# Side-chain replacements in a minibinder against NmtR

The target is the bacterial HTH-type transcriptional regulator NmtR.

Target sequence: MVSMVTAETRRDASPLSVADAERLAEIMQALASPARLRILSMLSARPSTVTELSEQLQIGQTTVSNHLRLLRHLSLVTGSRAGRHIHYSLFDDHVTELLDEAIGHLEHLPRGG

Starting binder sequence: SEEMTPEERAIRAKHDIRQARFVRRKLRRYGMYAEAAEVAAIVEELLSNGEFDKAQELLMAVRRELRRRQ

The two are predicted to dock like this:
């Protein structure tokens, strides 16, 4: 049992469990929507209400609300109440990092030209 | 535009403070310590003056620059 020797010894590199892969897939599916990505991008810049998101993105308020419900369920956004309105923002810094890494990847891709 | 309520100002300030902390941490990860301190000081001053849009613009600009360096 000595050190199996070096890192070249086959070590057990376990993949995500089925349960974790299913949870992650659900999160990734939520991100596989241009509308939801645009909502997340706006929220990463500043907190916004359904009305502000609807007006800025030109998406109906009911549709925005449904998107936010899904994103909130998956802990990608959170809401804070101010008076009669809820102000949404990204859930935490992990979501901010995920979004920035994805956008950064996109920005490094060749654009042709 | 309409004057923000105290609750709305608190929400904006909280968000900008969190974003400033995120940006500072990332700048430090890249070894940019002087820049991290400068951004934090500028954002603190902007927020103390209620200049939420300017703080947001600065923080987003820094985030765009950090994405370019990835």
């Amino acid at each position: 049992m000595v050190s199996m020797v070096t890192a070249e010894t086959r070590r057990d590199a376990s993949p995500l469990s089925v349960a974790d892969a299913e949870r992650l897939a659900e999160i990734m599916q939520a991100l596989a929507s241009p509308a939801r990505l645009r909502i997340l991008s706006m929220l990463s810049a500043r907190p916004s209400t359904v009305t502000e998101l609807s007006e800025q993105l030109q998406i109906g308020q009911t549709t925005v609300s449904n998107h936010l419900r899904l994103l909130r369920h998956l802990s990608l956004v959170t809401g804070s109440r101010a008076g009669r309105h809820i102000h949404y923002s990204l859930f935490d810094d992990h979501v901010t990092e995920l979004l920035d890494e994805a956008i950064g990847h996109l920005e490094h891709l060749p654009r042709g030209g | 535009s309409e004057e923000m309520t105290p609750e709305e100002r608190a929400i904006r300030a909280k968000h900008d403070i969190r974003q400033a902390r995120f940006v500072r941490r990332k700048l430090r990860r890249y070894g940019m310590y002087a820049e991290a301190a400068e951004v934090a000081a500028i954002v603190e001053e902007l927020l103390s003056n209620g200049e939420f849009d300017k703080a947001q613009e600065l923080l987003m600009a820094v985030r765009r620059e950090l994405r370019r360096r990835q």

All structures and effects on binding described here are computed predictions, not laboratory measurements.

## p.Ile11Val/p.Met60Arg

For p.Ile11Val/p.Met60Arg, computed binding is weaker than for the parent sequence, the best design so far. Binder Ile11 originally nestles among target Pro47, Ser80, Ala82 and His87, while binder Met60 rests against target Ala45. Valine may underfill the first site and arginine may be too polar for the second, but the mutant cannot be placed reliably, so both explanations are inferences.

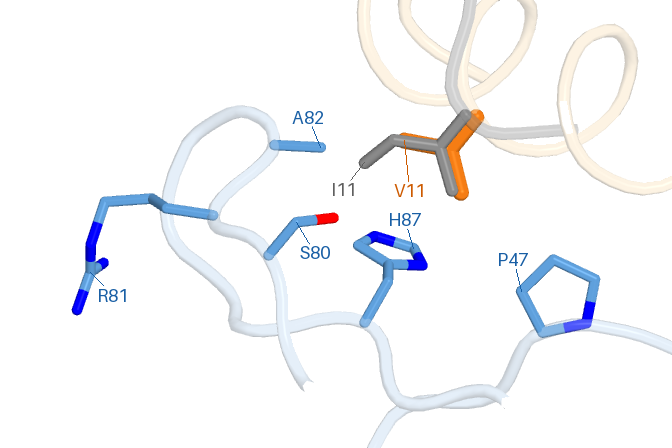
The p.Ile11Val site, with the old side chain in gray, the new one in orange, and target Pro47, Ser80, Arg81, Ala82 and His87 in blue. The close-ups each come from a single predicted structure, whose polar contacts are dashed; a bond that most other predictions lack is treated as absent in the text.

## p.Asp53Tyr/p.Gln70Thr

The pair p.Asp53Tyr/p.Gln70Thr is predicted to leave the stability of the complex about unchanged, and is not adopted. Binder position 53 gives up a salt bridge to target Arg46. Binder position 70 loses hydrogen bonds to target Glu101 and His108, and now only grazes the histidine. These contacts may be dispensable, or a new bridge from binder Arg12 to target Glu52 may compensate.

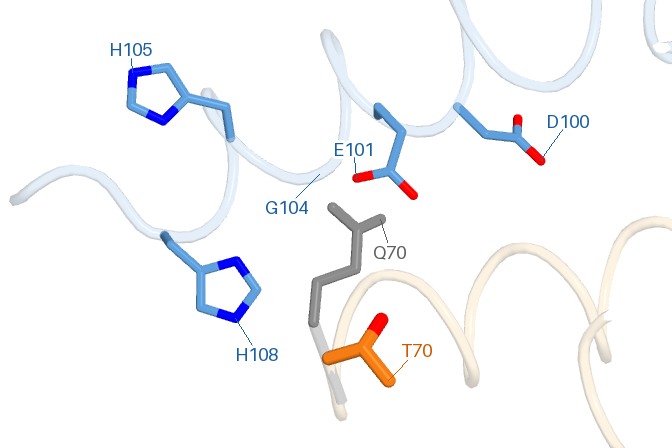
The p.Gln70Thr replacement beside target Glu101, Gly104, His105 and His108.

## p.Glu8Met/p.His15Arg/p.Gln70Gly

When binding is modelled for p.Glu8Met/p.His15Arg/p.Gln70Gly, the result is a large loss, with no dependable bound arrangement. In the parent sequence, Glu8 meets target His87, His15 lies against target Arg46 and Pro47, and Gln70 reaches target Glu101 and His108. A new arginine beside target Arg46 could cause repulsion, although the other replacements may share the blame.

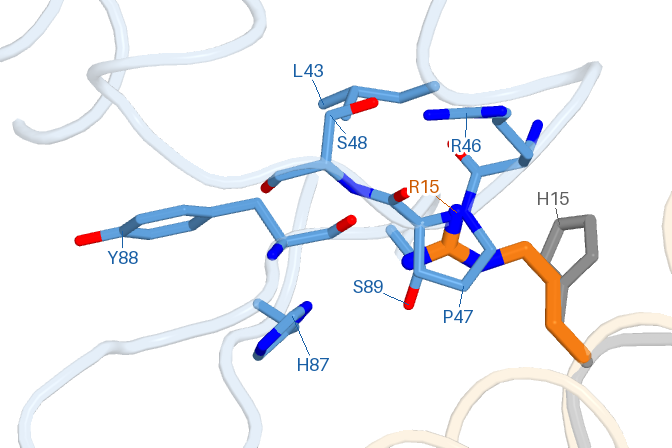
The p.His15Arg replacement laid onto the parent's pose, near target Arg46, Pro47 and His87.

## p.Asp16Asn/p.Arg63Lys

Computation gives p.Asp16Asn/p.Arg63Lys weaker binding. Binder position 16 has no lasting target contact in either form. Binder Arg63 hydrogen-bonds to the backbone and side chain of target Ser44 and pairs with target Asp100, whereas lysine keeps only the bond to the serine side chain. The broad guanidinium group probably spans partners that a single amine cannot. The bridge from binder Arg25 to target Asp93 also disappears.

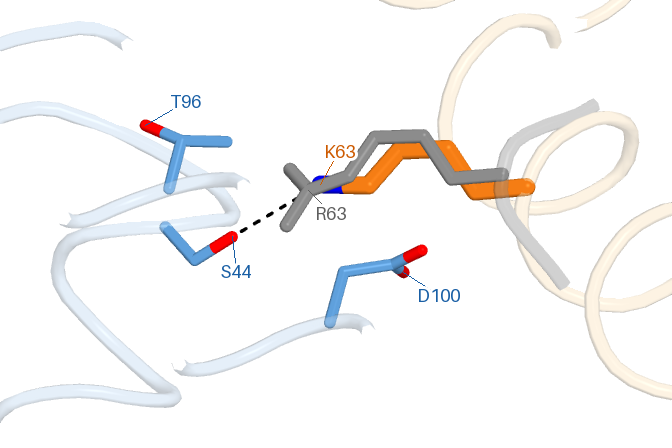
The p.Arg63Lys replacement with target Ser44, Thr96 and Asp100.

## p.Glu8Trp/p.Ile11Glu/p.Phe22Val

Together, p.Glu8Trp/p.Ile11Glu/p.Phe22Val are predicted to destabilize the complex severely, leaving its geometry uncertain. The mutant puts bulk beside target His87 and a charge into the site by target Pro47 and Ala82. It also removes the aromatic ring that covers target Asp93, Thr96 and Glu97. Burying a carboxylate and losing that cover are both plausible costs.

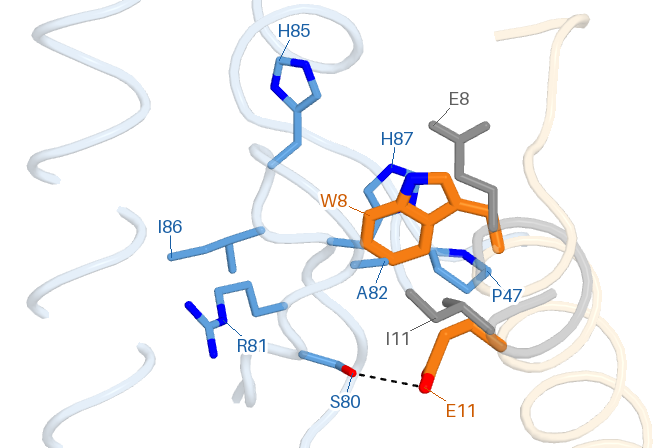
The p.Ile11Glu and p.Glu8Trp replacements near target Pro47, Ser80, Ala82 and His87.

## p.His15Gln

Modelled binding of p.His15Gln shows a loss relative to the parent sequence. The binder's histidine contacts target Arg46 and Pro47, but glutamine retains only the proline. New contacts from binder Arg18 to target Leu90, Asp92 and Asp93 do not make up the difference. This lone replacement suggests that a compact ring fits here better than a flexible amide.

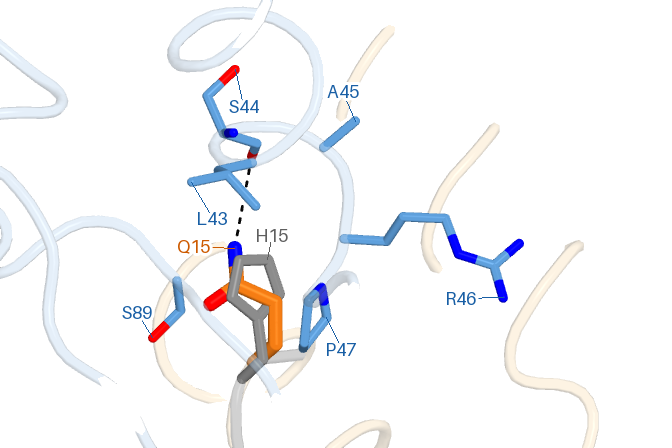
The p.His15Gln replacement facing target Ser44, Ala45, Arg46 and Pro47.

## p.Arg67Asn

Weaker binding is computed for p.Arg67Asn. Binder Arg67 extends over target Asp100, Ile103 and Gly104, forming salt bridges with Asp100 and Glu107. Short, neutral asparagine loses the bridges and the Ile103 contact, and binder Lys26 also parts from target Glu101. This acidic target helix appears to reward both reach and positive charge.

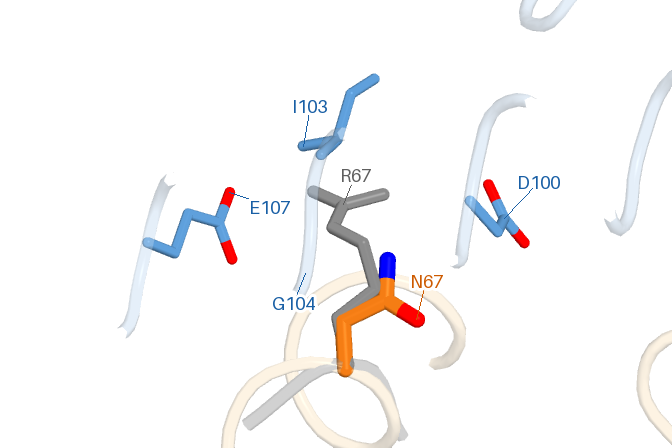
The p.Arg67Asn replacement with target Asp100, Ile103, Gly104 and Glu107.

## p.Glu7Leu/p.Glu8Gln/p.Arg25Pro

The predicted outcome of p.Glu7Leu/p.Glu8Gln/p.Arg25Pro is a less stable complex. On the binder, Leu7 still meets target Ala82 but lacks the hydrogen bond to target Gly83, Gln8 only brushes target His87, and Pro25 abandons the bridge to target Asp93. Proline may also distort the binder's first helix, consistent with the loss of salt bridges from its neighbors Lys26 and Arg29.

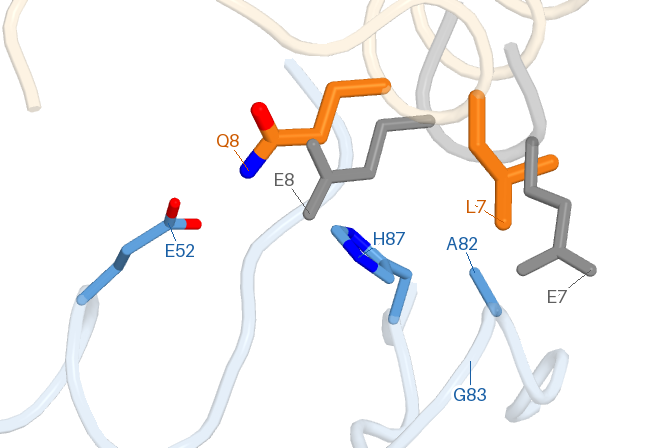
The p.Glu7Leu and p.Glu8Gln replacements with target Glu52, Ala82, Gly83 and His87.

## p.His15Phe/p.Arg67Lys/p.Arg68Leu

For p.His15Phe/p.Arg67Lys/p.Arg68Leu, modelled binding falls below that of the parent sequence. Binder Phe15 adds contact with target Ala45, and the backbone of binder Leu68 hydrogen-bonds to target His108. Binder Lys67, however, keeps the bridge to target Asp100 while losing Glu107 and Gly104. Positive charge alone may be insufficient at position 67, though this mutant does not isolate the effect.

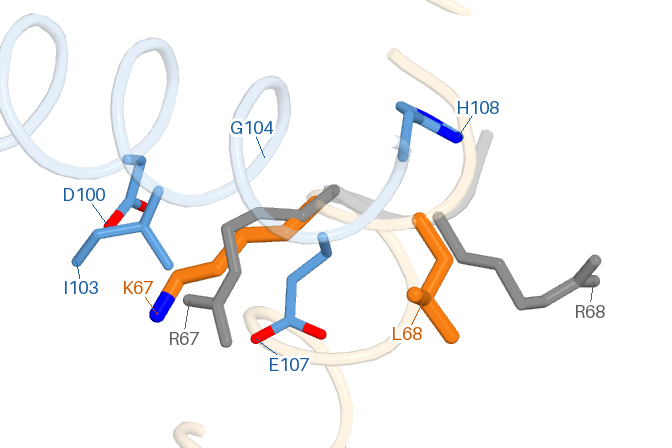
The p.Arg67Lys and p.Arg68Leu replacements beside target Asp100, Ile103, Glu107 and His108.

## p.Gln56Trp/p.Arg63Leu

The computed binding of p.Gln56Trp/p.Arg63Leu is far weaker, and no trustworthy complex emerges. Leucine cannot reproduce the polar bonds of binder Arg63 to target Ser44 and Asp100. Tryptophan may also be too large for the place that binder Gln56 occupies against target Ala45.

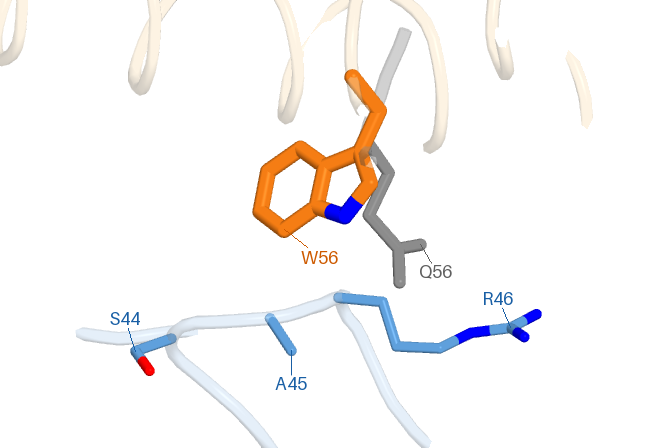
The p.Gln56Trp replacement near target Ser44, Ala45 and Arg46.

## p.Phe22Tyr/p.Ala41Arg

The pair p.Phe22Tyr/p.Ala41Arg is predicted to stabilize the complex, and both replacements enter the parent sequence. Binder Tyr22 preserves the ring's contacts with target Asp93, Thr96 and Glu97 and adds a hydrogen bond to target Asp100. Binder Arg25 switches from target Asp93 to Glu97. Since binder position 41 makes no persistent target contact, the new hydroxyl is the likelier contributor, but it is not tested alone.

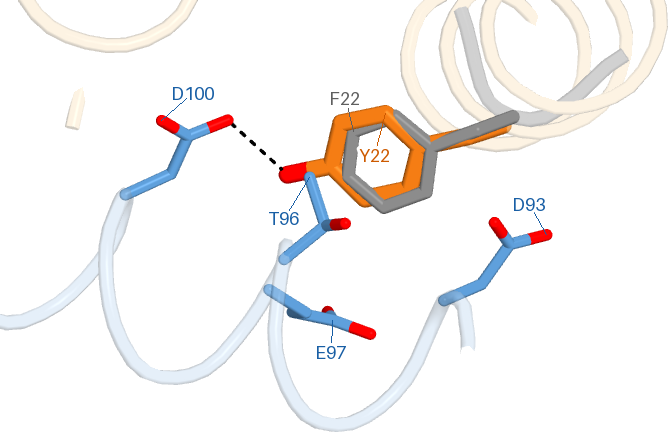
The p.Phe22Tyr replacement with target Asp93, Thr96, Glu97 and Asp100.

## p.Glu7Ala

Modelling the binding of p.Glu7Ala gives approximate parity with the parent sequence, which keeps its glutamate. Alanine still touches target Ala82 but cannot hydrogen-bond to the backbone of target Gly83. That bond seems to be worth little, perhaps because water serves equally well.

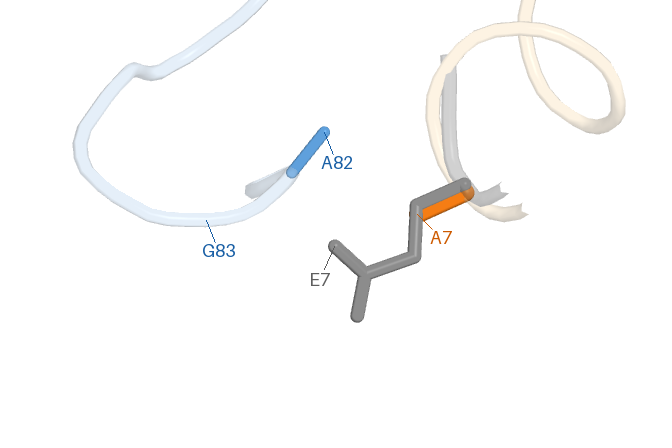
The p.Glu7Ala replacement beside target Ala82 and Gly83.

## p.Gln56Glu

For p.Gln56Glu, computed binding is tighter, and the replacement is carried forward. The binder's glutamine leans against target Ala45 and Arg46, whereas glutamate forms a salt bridge with that arginine. The side chains are nearly the same size, so complementary charge is the natural explanation.

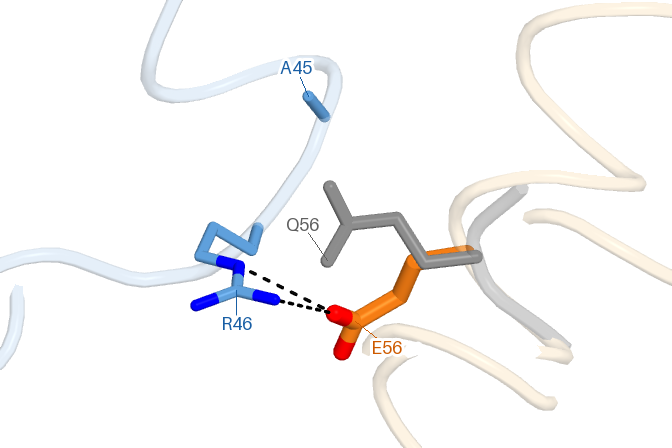
The p.Gln56Glu replacement beside target Ala45 and Arg46.

## p.Glu8Ala/p.Lys26Tyr/p.Arg67Glu

The combination p.Glu8Ala/p.Lys26Tyr/p.Arg67Glu is expected to destabilize the complex greatly, and the binder's position becomes uncertain. Besides trimming the side chain next to target His87, it removes the lysine that bridges target Glu97 and Glu101 and reverses the charge facing target Asp100 and Glu107. Attraction along this helix probably gives way to repulsion.

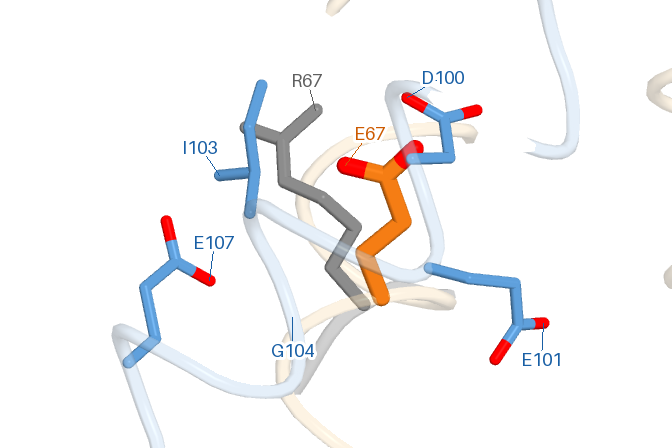
The p.Arg67Glu replacement laid onto the parent's pose, near target Asp100, Glu101 and Glu107.

## p.Arg67Asp/p.Gln70Asp

Predicted binding for p.Arg67Asp/p.Gln70Asp shows a large loss against the parent sequence, without a credible docked structure. One aspartate replaces the binder's partner for target Asp100 and Glu107, and the other its partner for target Glu101. Setting carboxylates opposite carboxylates is again the likely problem.

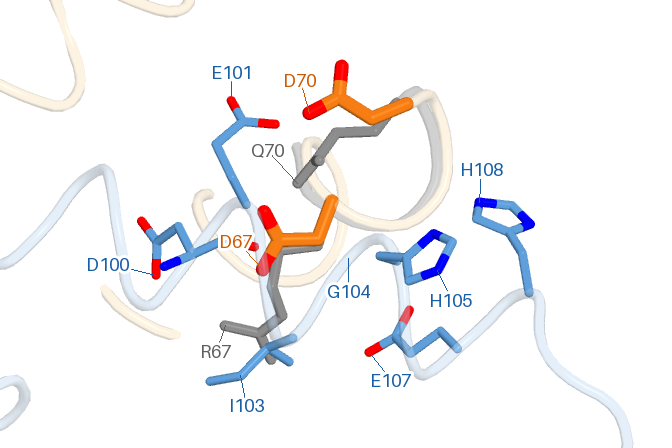
The p.Arg67Asp and p.Gln70Asp replacements with target Asp100, Glu101, Glu107 and His108.

## p.Glu8Ala/p.Arg12Leu/p.Arg63Lys

Computation assigns p.Glu8Ala/p.Arg12Leu/p.Arg63Lys much weaker binding. Binder Leu12 removes a like charge near target Arg46 and settles against that residue and Pro47, which looks favorable. Yet binder Ala8 only skims target Ala82 and His87, and binder Lys63 again misses target Asp100 and the Ser44 backbone. These losses may outweigh any relief of repulsion.

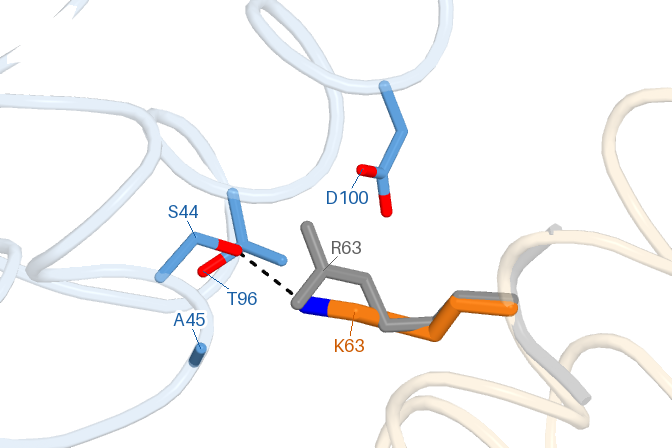
The p.Arg63Lys replacement near target Ser44, Ala45, Thr96 and Asp100.

## p.Arg12Trp/p.Arg67Asn

In the prediction, p.Arg12Trp/p.Arg67Asn strongly destabilizes the complex. Binder Trp12 lies against target Arg46 and Pro47, but binder Asn67 merely touches target Asp100 and forms no salt bridges. Binder His15, Gln19 and Lys26 also lose polar bonds to the target. Asparagine is already unfavorable alone, and the added aromatic contact evidently fails to rescue it.

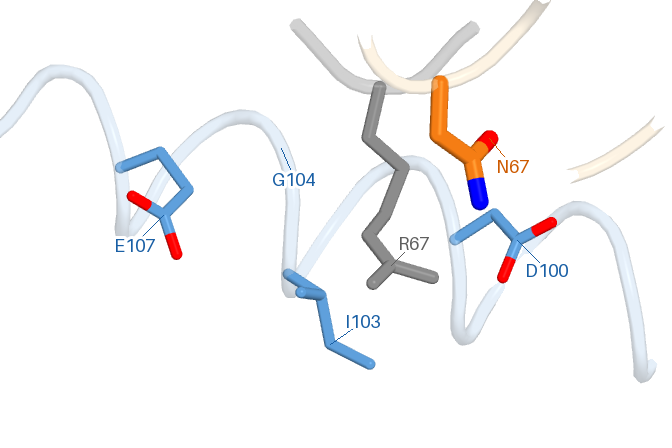
The p.Arg67Asn replacement facing target Asp100, Ile103, Gly104 and Glu107.

## p.Met4Leu/p.Gln19Val/p.Met60Ile

When binding is modelled for p.Met4Leu/p.Gln19Val/p.Met60Ile, the result is a gain, and this mutant becomes the parent sequence. On the binder, position 4 still has no regular target contact, Val19 trades a hydrogen bond to target Thr96 for a glancing touch on Ser44, and Ile60 meets target Ala45 as methionine does. These direct contacts do not explain the gain. It may arise through binder Arg18, which acquires hydrogen bonds to target Thr96 and the Asp92 backbone.

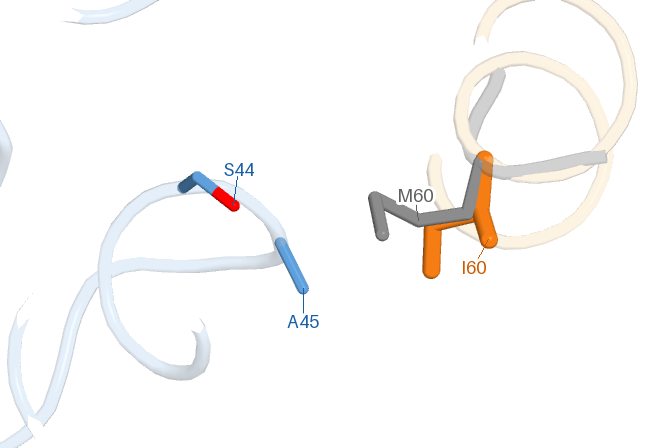
The p.Met60Ile replacement beside target Ser44 and Ala45.

## p.Arg18His/p.Glu56Arg/p.Arg63Leu

For p.Arg18His/p.Glu56Arg/p.Arg63Leu, computed binding is far weaker, with no well-defined placement. Histidine probably lacks the reach and charge with which binder Arg18 engages target Asp92, Asp93 and Thr96. Binder Arg56 would confront target Arg46, and binder Leu63 cannot supply the polar bonds to target Ser44 and Asp100. Any of these could contribute.

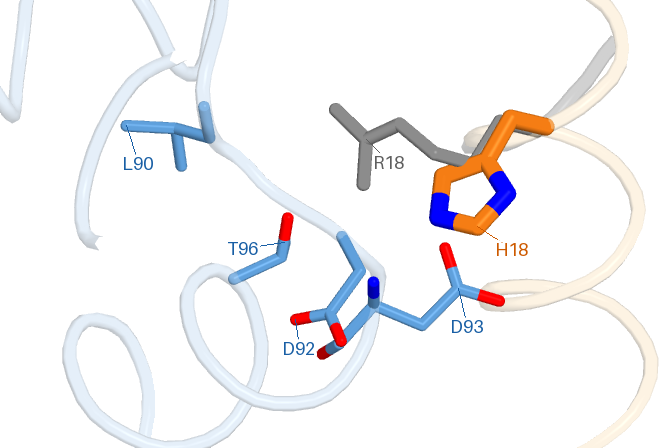
The p.Arg18His replacement laid onto the parent's pose, with target Leu90, Asp92, Asp93 and Thr96.

## The resulting design

The best design overall carries p.Met4Leu/p.Gln19Val/p.Phe22Tyr/p.Ala41Arg/p.Gln56Glu/p.Met60Ile. Its predicted binding is far better than that of the starting binder, and its interface is modelled with confidence.

Final binder sequence: SEELTPEERAIRAKHDIRVARYVRRKLRRYGMYAEAAEVARIVEELLSNGEFDKAEELLIAVRRELRRRQ

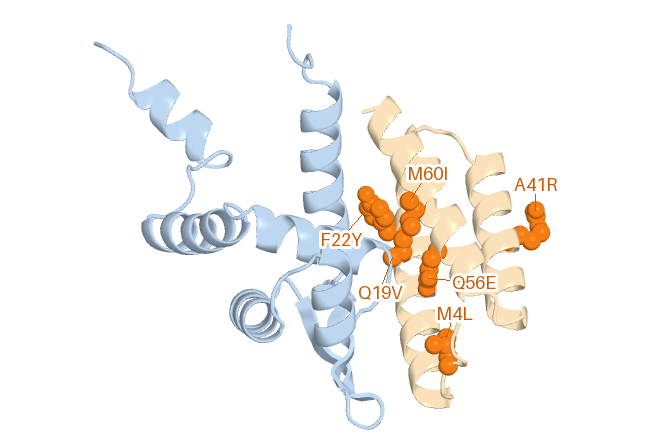
The whole final complex, with the target in pale blue, the binder in pale orange, and side chains that differ from the start as orange spheres.

## What NmtR wants from a binder

The predictions favor long, positive side chains opposite the target's acidic stretch from Asp93 to Glu107. Binder Arg67 has the most direct support. Every mutant lacking binder Arg63 also fares worse, although each carries other replacements, and lysine reproduces only part of either arginine's contacts. Binder Arg18, Arg25, Lys26 and Arg29 complete this charged face, alongside a Tyr22 that combines aromatic contact with a hydrogen bond.

Around target Ala45, Arg46 and Pro47, the predictions favor close fit and an acidic partner for the arginine. The binder supplies nonpolar Ile11 and Ile60, the ring of His15, and Glu56, although in the final model this glutamate only rests against target Arg46 and binder Asp53 holds the salt bridge. Binder position 7 tolerates alanine, and positions 53 and 70 accept tyrosine and threonine together.

The predictions argue against acidic or short side chains at binder position 67 and glutamine at 15. With less certainty, because the evidence comes from combined replacements, they also disfavor new positive charge near target Arg46, a smaller or charged residue at binder position 11, and proline within the binder's first helix.